# Side-chain changes in a minibinder for an archaeal MoaD/ThiS family protein

The target was a MoaD/ThiS family protein from a Candidatus Woesearchaeota archaeon.

Target sequence: MEVELFIEKENRKKMIKLEEGAILKDVLEMVNVNPVTIIASRNNEIILEDDKLNDKDKIKLLSVISGG

Starting binder sequence: SLLLEEEADEEAEEKIRLIVKAVLRSKKLSELFLRGVIENLAEKRDFALRVLDEAKEEVEEKTDDEEEKEILKKRLDYLREQVKAANQ

Predicted complex (target, then binder):
Amino acid sequence: MEVELFIEKENRKKMIKLEEGAILKDVLEMVNVNPVTIIASRNNEIILEDDKLNDKDKIKLLSVISGG
Amino acid sequence: SLLLEEEADEEAEEKIRLIVKAVLRSKKLSELFLRGVIENLAEKRDFALRVLDEAKEEVEEKTDDEEEKEILKKRLDYLREQVKAANQ
């Protein structure tokens, strides 16, 4: 399955290929993002590290930690 | 343009709503994460304070577990105090 990932800090979209049953934590590890620095949303709803992803999901990683 | 400014305001407001939701849904909140939360909320202070008040009312009305309710209310009260103090 594939998901679209928007990384606010980088102002960049990436397509991520995942195994069926992948969770948000898997994506964060693949892109080397520390979960404490962001919040993740799908369709304007929060998703957490253990939440299962769906094929063709559009996910935003919004930065919470300031300072650059 | 006014249209671009209105869209930027809506994105900032949406982010603040999502941040507050994330604080309520998280099982564990680190000091570093909370500092970042407070900084983001303080950038739109008056709007953030309204969102926090609305979230507290919703928690009081919709959370059945009394222990969970008190935990969530304490988180919102803490954020409210910190956002108010951020201009010092």

All structures and binding outcomes were predicted from models of the complex, and none was measured.

1. The change R25D, in the binder's first helix, sharply reduced predicted binding. Arginine had hydrogen-bonded to the backbone of target I46 and lain against I46 and L48, whereas the aspartate candidate could not be placed reliably. The short acid probably lacked the reach, and its side chain could not donate that bond. The starting design remained the reference, the best design so far.

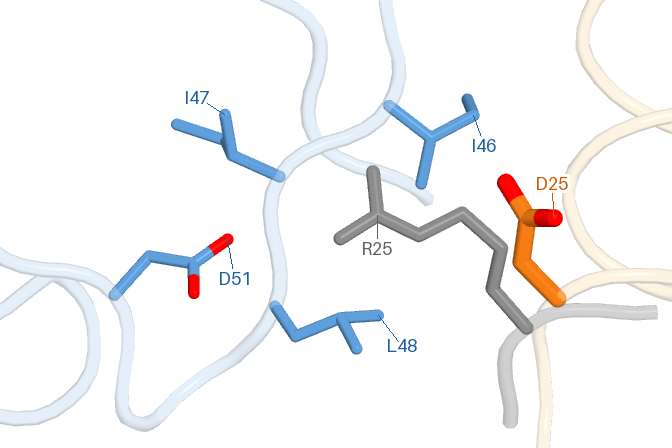
R25D near target I46, L48 and D51, with the old side chain gray, the new one orange and target residues blue. Dashes in these pictures mark polar contacts in a single prediction; some don't hold up in repeat predictions, and the text doesn't count them.

2. With A22E, computed binding went far down. The first-helix alanine had nestled against target I39 and I46, and no dependable complex emerged without it. Glutamate presumably brought too much bulk and charge to this nonpolar spot.

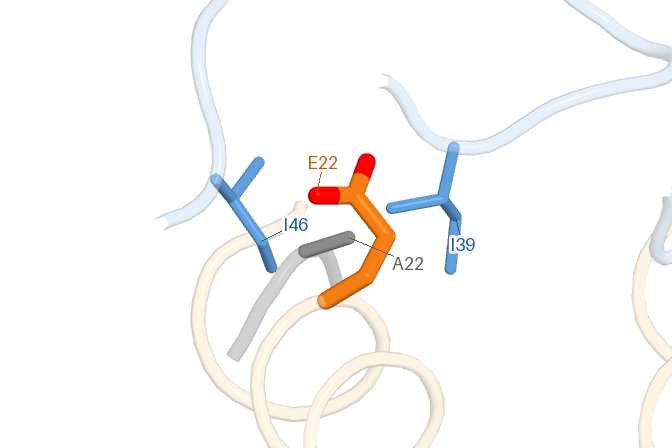
A22E beside target I39 and I46.

3. The candidate combining K15R, K21V and L32F was a much poorer predicted binder. In the reference, binder K15 and K21 formed salt bridges with target E8 and E45, respectively, while L32 in the second helix rested on target I65. Valine could not keep a salt bridge, but the new arrangement was uncertain and no single change could be blamed.

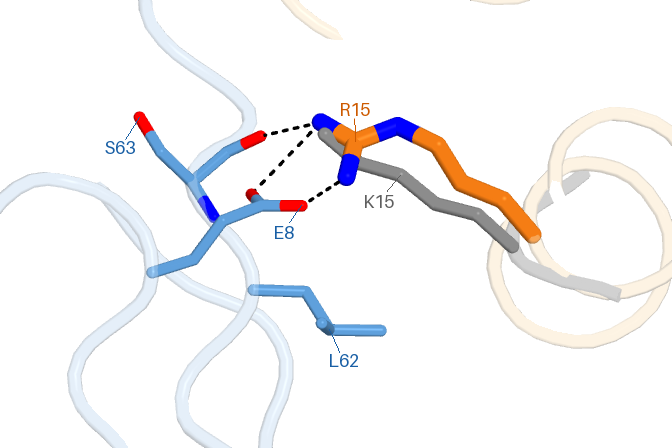
K15R with target E8, L62 and S63.

4. K15V alone was predicted to diminish binding greatly. Besides pairing with target E8, the lysine had lain along L62 and hydrogen-bonded to the S63 backbone. Valine offered neither charge nor a side-chain donor, which may explain why the binder found no clear position.

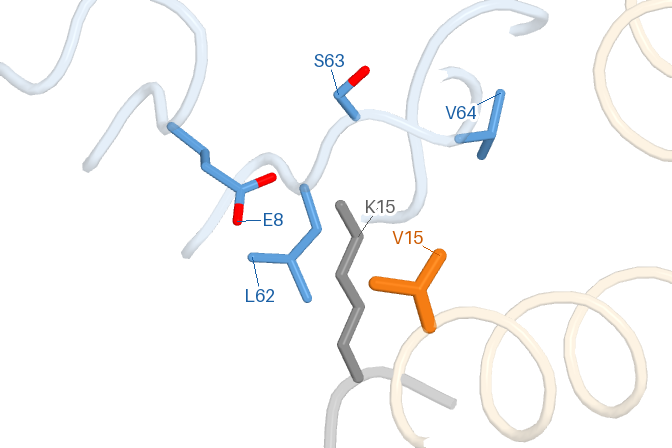
K15V with target E8, L62, S63 and V64.

5. Predicted affinity was far lower after the second-helix changes L32V, G36S and N40Y. Binder L32 had contacted target I65, G36 had grazed V64 and I65, and N40 had hydrogen-bonded to the V64 backbone. Larger residues at 36 and 40 may have crowded this target loop, although the model was too uncertain to show it.

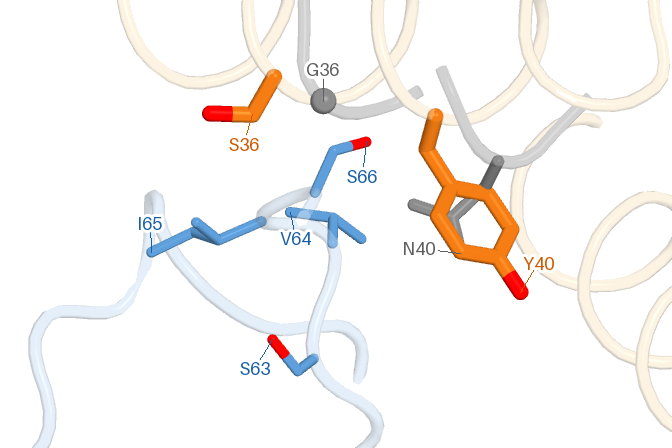
N40Y and G36S along target S63, V64, I65 and S66.

6. R25K improved predicted binding, and this candidate became the reference. Like arginine, lysine bonded to the backbone of target I46 and lay against I46 and L48, consistent with a preference for a long chain ending in a positive donor. Elsewhere, binder E14 lost its hydrogen bond to target N44. The contacts did not explain the gain.

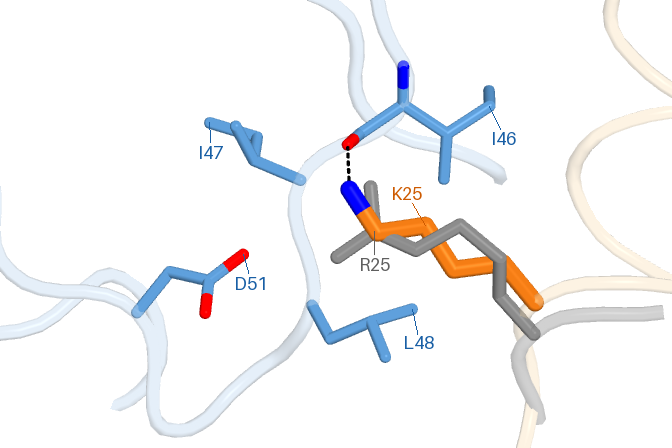
R25K near target I46, L48 and D51.

7. Together, L18I, S26D and L32R sent computed binding steeply down. Binder L18 had fitted against target S41, N44 and I46, loop residue S26 had brushed L48, and L32 had met I65. No trustworthy complex resulted. Altered branching at 18 or new charges beside nonpolar target residues could have been responsible.

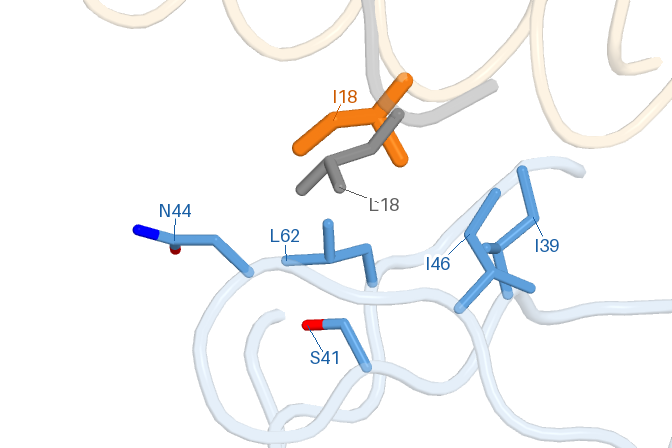
L18I among target I39, S41, N44, I46 and L62.

8. V37I, in the second helix, gave lower predicted affinity and was not kept. Valine had only skimmed target V64, whereas isoleucine settled against it, and binder I19 gained contact with V64 too. More nonpolar contact thus accompanied a poorer prediction, for reasons the contacts left unclear.

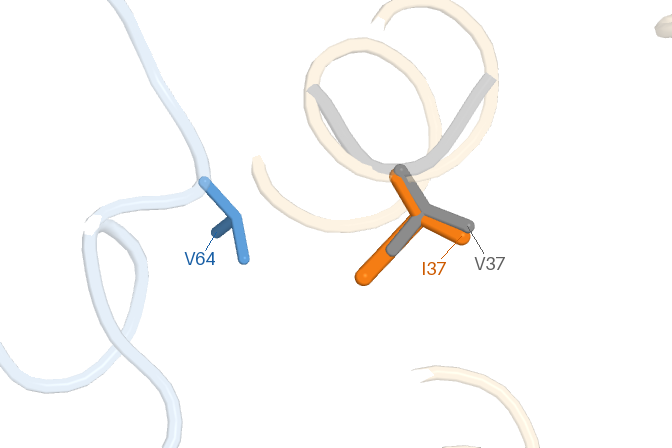
V37I beside target V64.

9. Predicted binding was greatly reduced by I19W, K25F and E39L. Binder I19 had leaned on target I39, K25 had bonded to the I46 backbone, and E39 had scarcely reached S66. The candidate's placement was unresolved. Tryptophan's bulk and phenylalanine's lack of a donor were both plausible causes.

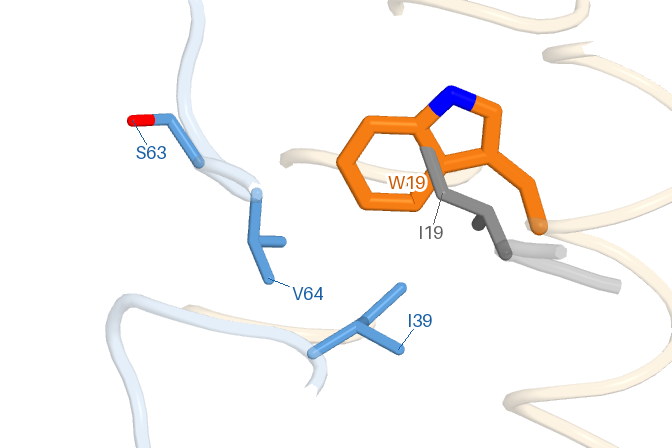
I19W with target I39, S63 and V64.

10. L32M left predicted binding essentially unchanged. Methionine lay against target I65 as leucine had, suggesting that a flexible nonpolar chain of similar size served equally well. The reference kept leucine.

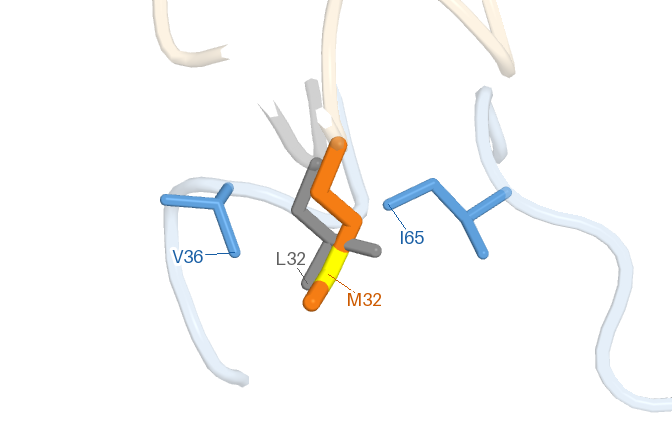
L32M near target V36 and I65.

11. K21R, F33W and G36P made a far poorer predicted binder. Binder F33 had occupied a nonpolar patch formed by target V36, I39 and V64. In this reference, K21 only brushed target N44 and I46, as G36 did V64 and I65. Tryptophan may have overfilled the patch, or proline distorted the second helix, but no reliable structure distinguished these possibilities.

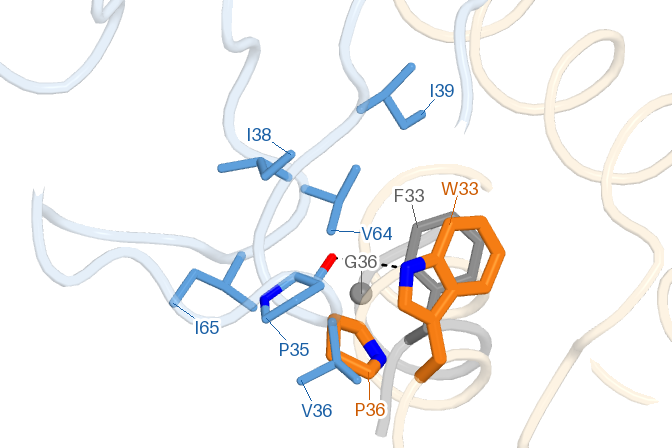
F33W and G36P with target V36, I39, V64 and I65.

12. Computed binding went down heavily with K21N, K25P and L32F, and the binding geometry was left in doubt. Proline removed the side chain that bonded to target I46 and may have disturbed the end of the first helix. The other changes altered light contacts with target N44 and I46 and the packing at I65, so the cause was not isolated.

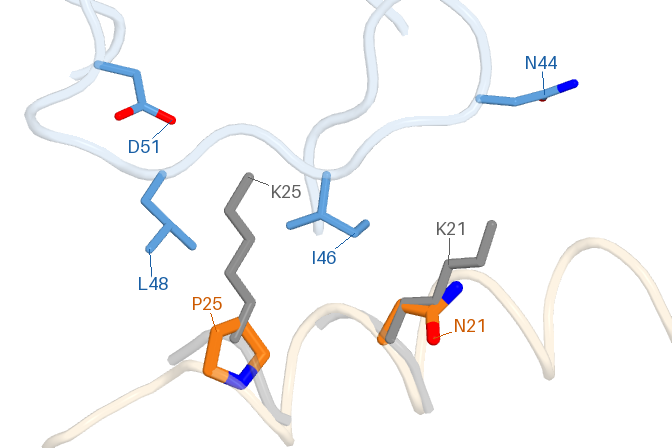
K25P and K21N, overlaid on the reference pose, near target N44, I46, L48 and D51.

13. The combination of K25E, S30G and N40K was predicted to diminish binding severely. Binder K25 and N40 had bonded to the target backbone at I46 and V64, while S30 had grazed V36. No convincing complex formed in the model. As in the first candidate, an acid at 25 may have been unsuitable, particularly with target D51 nearby, though here it was not tested alone.

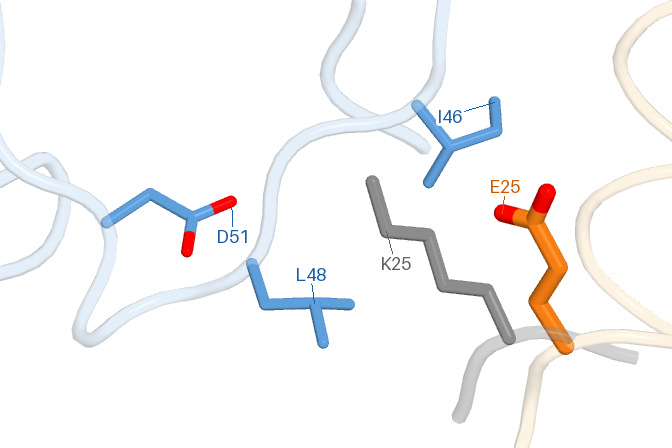
K25E near target I46, L48 and D51.

14. After I19L, predicted affinity was about the same. Both isomers rested against target I39, so nonpolar character seemed to matter more than branching at this first-helix position. The change was not carried forward.

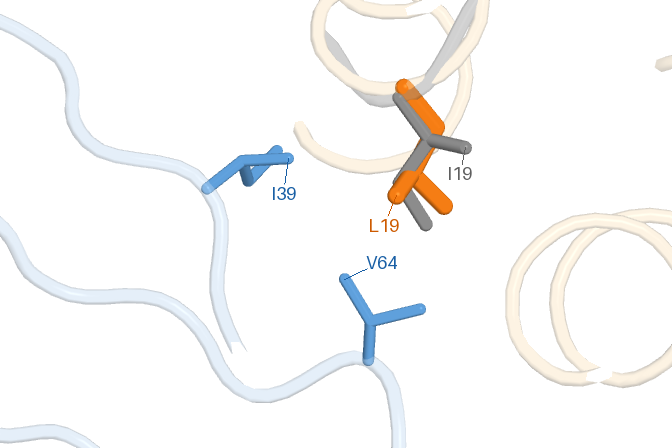
I19L beside target I39 and V64.

15. N40Q made no appreciable difference to computed binding. The longer glutamine retained asparagine's packing against target V64 but lost the hydrogen bond to its backbone. That bond therefore appeared dispensable, at least while the packing remained. The reference kept asparagine.

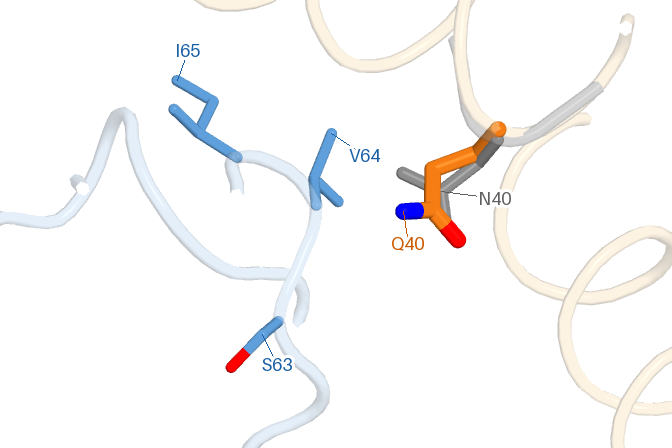
N40Q along target S63, V64 and I65.

16. Predicted binding held steady with T63V, in a binder loop. Neither threonine nor valine made lasting contact with the target, so exchanging a hydroxyl for a methyl probably left the interface alone. The reference stayed as it was.

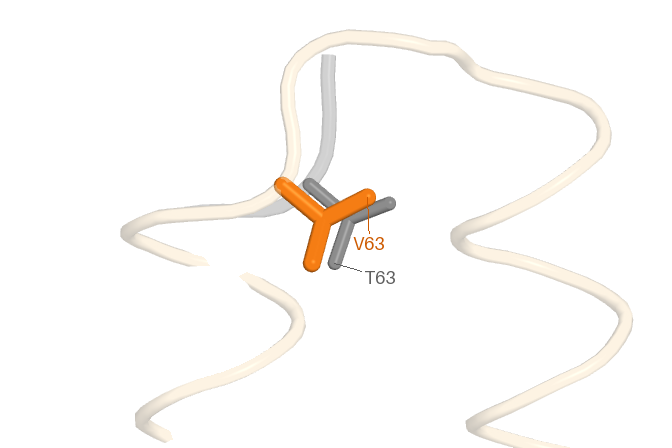
T63V, with no target residue close enough to be drawn.

17. The L4A candidate had much the same predicted affinity as the reference and was set aside. This position, early in the first helix, had no consistent target partner before or after the side chain was shortened.

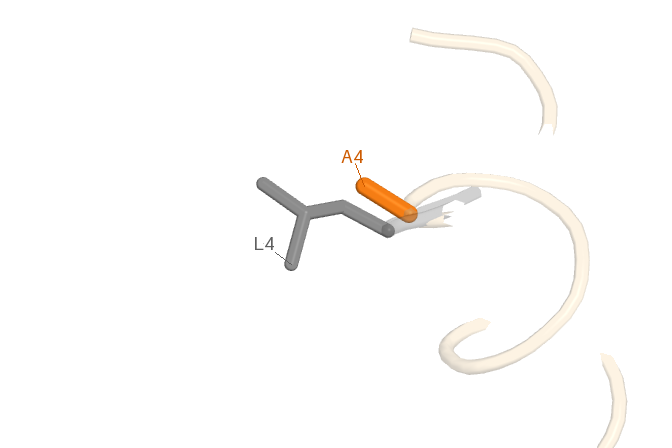
L4A, with no target residue near enough to appear.

18. With K15L, L18M and A22V, predicted affinity was much lower. These first-helix changes replaced the salt-bridge partner of target E8, the leucine against S41, N44 and I46, and the alanine against I39 and I46. The new contacts could not be established. Losing the lysine's charge, as in K15V, might have sufficed, although crowding at 22 could have contributed.

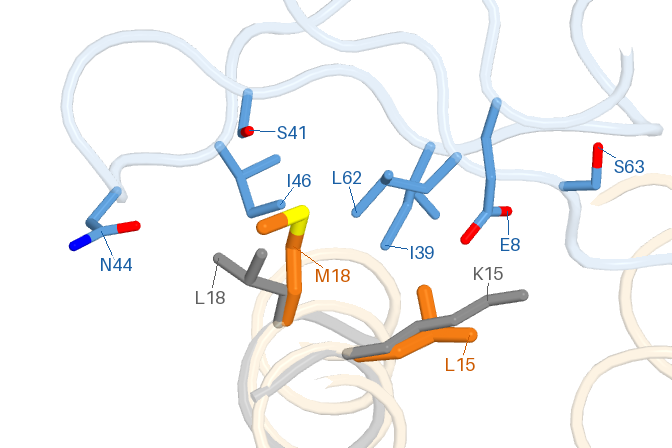
L18M and K15L, overlaid on the reference pose, with target E8, S41, N44, I46 and L62.

19. S26R, S30P and E43A together were predicted to boost binding, and all were kept. Where serine had only brushed target L48, R26 reached from the binder's loop to hydrogen-bond with the backbone of target P35 and I38. P30 grazed target V36 as serine had, and position 43 had no lasting target contact in either form. Arginine's long reach to backbone carbonyls offered a plausible explanation, but proline might also have stiffened the loop, and no change was tested separately.

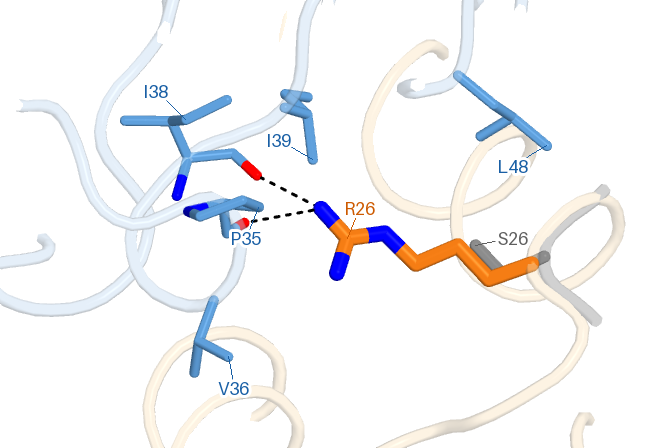
S26R with target P35, V36, I38, I39 and L48.

The best design overall carried R25K, S26R, S30P and E43A. It was a far better predicted binder than the starting design, and its interface was modelled with confidence.

Final binder sequence: SLLLEEEADEEAEEKIRLIVKAVLKRKKLPELFLRGVIENLAAKRDFALRVLDEAKEEVEEKTDDEEEKEILKKRLDYLREQVKAANQ

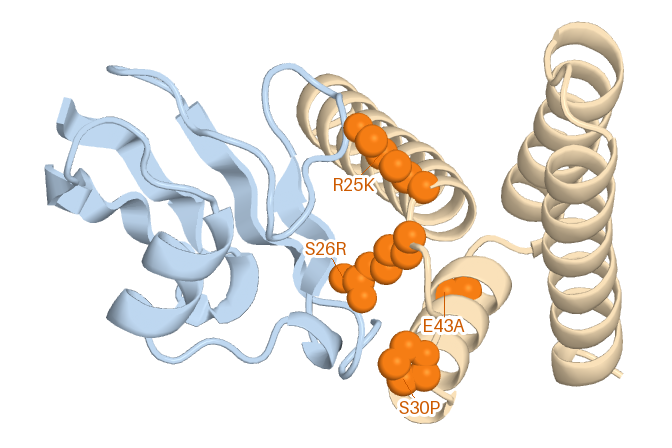
The final complex, with the target pale blue, the binder pale orange and side chains that differ from the start as orange spheres.

The predictions favored a nonpolar core flanked by long, positive hydrogen-bond donors. In the core, binder L18 met target S41, N44 and I46, a small A22 fitted against I39 and I46, and aromatic F33 covered V36, I39 and V64. Binder position 19 accepted isoleucine or leucine against target I39, and position 32 accepted leucine or methionine against I65.

Around that core, the favored binder had K15 to pair with target E8 and bond to the S63 backbone, and lysine in preference to arginine at 25 for the I46 backbone. R26, introduced alongside P30 and A43, engaged the target backbone at P35 and I38, and K21 reached the N44 backbone in the final model. Either asparagine or glutamine served at 40, beside target V64.

The predictions most clearly disfavored aspartate at binder position 25, glutamate at 22 and valine at 15, and less strongly isoleucine at 37. Prolines within the contacting helices and tryptophans in the core also looked best avoided, though that evidence came only from combined changes.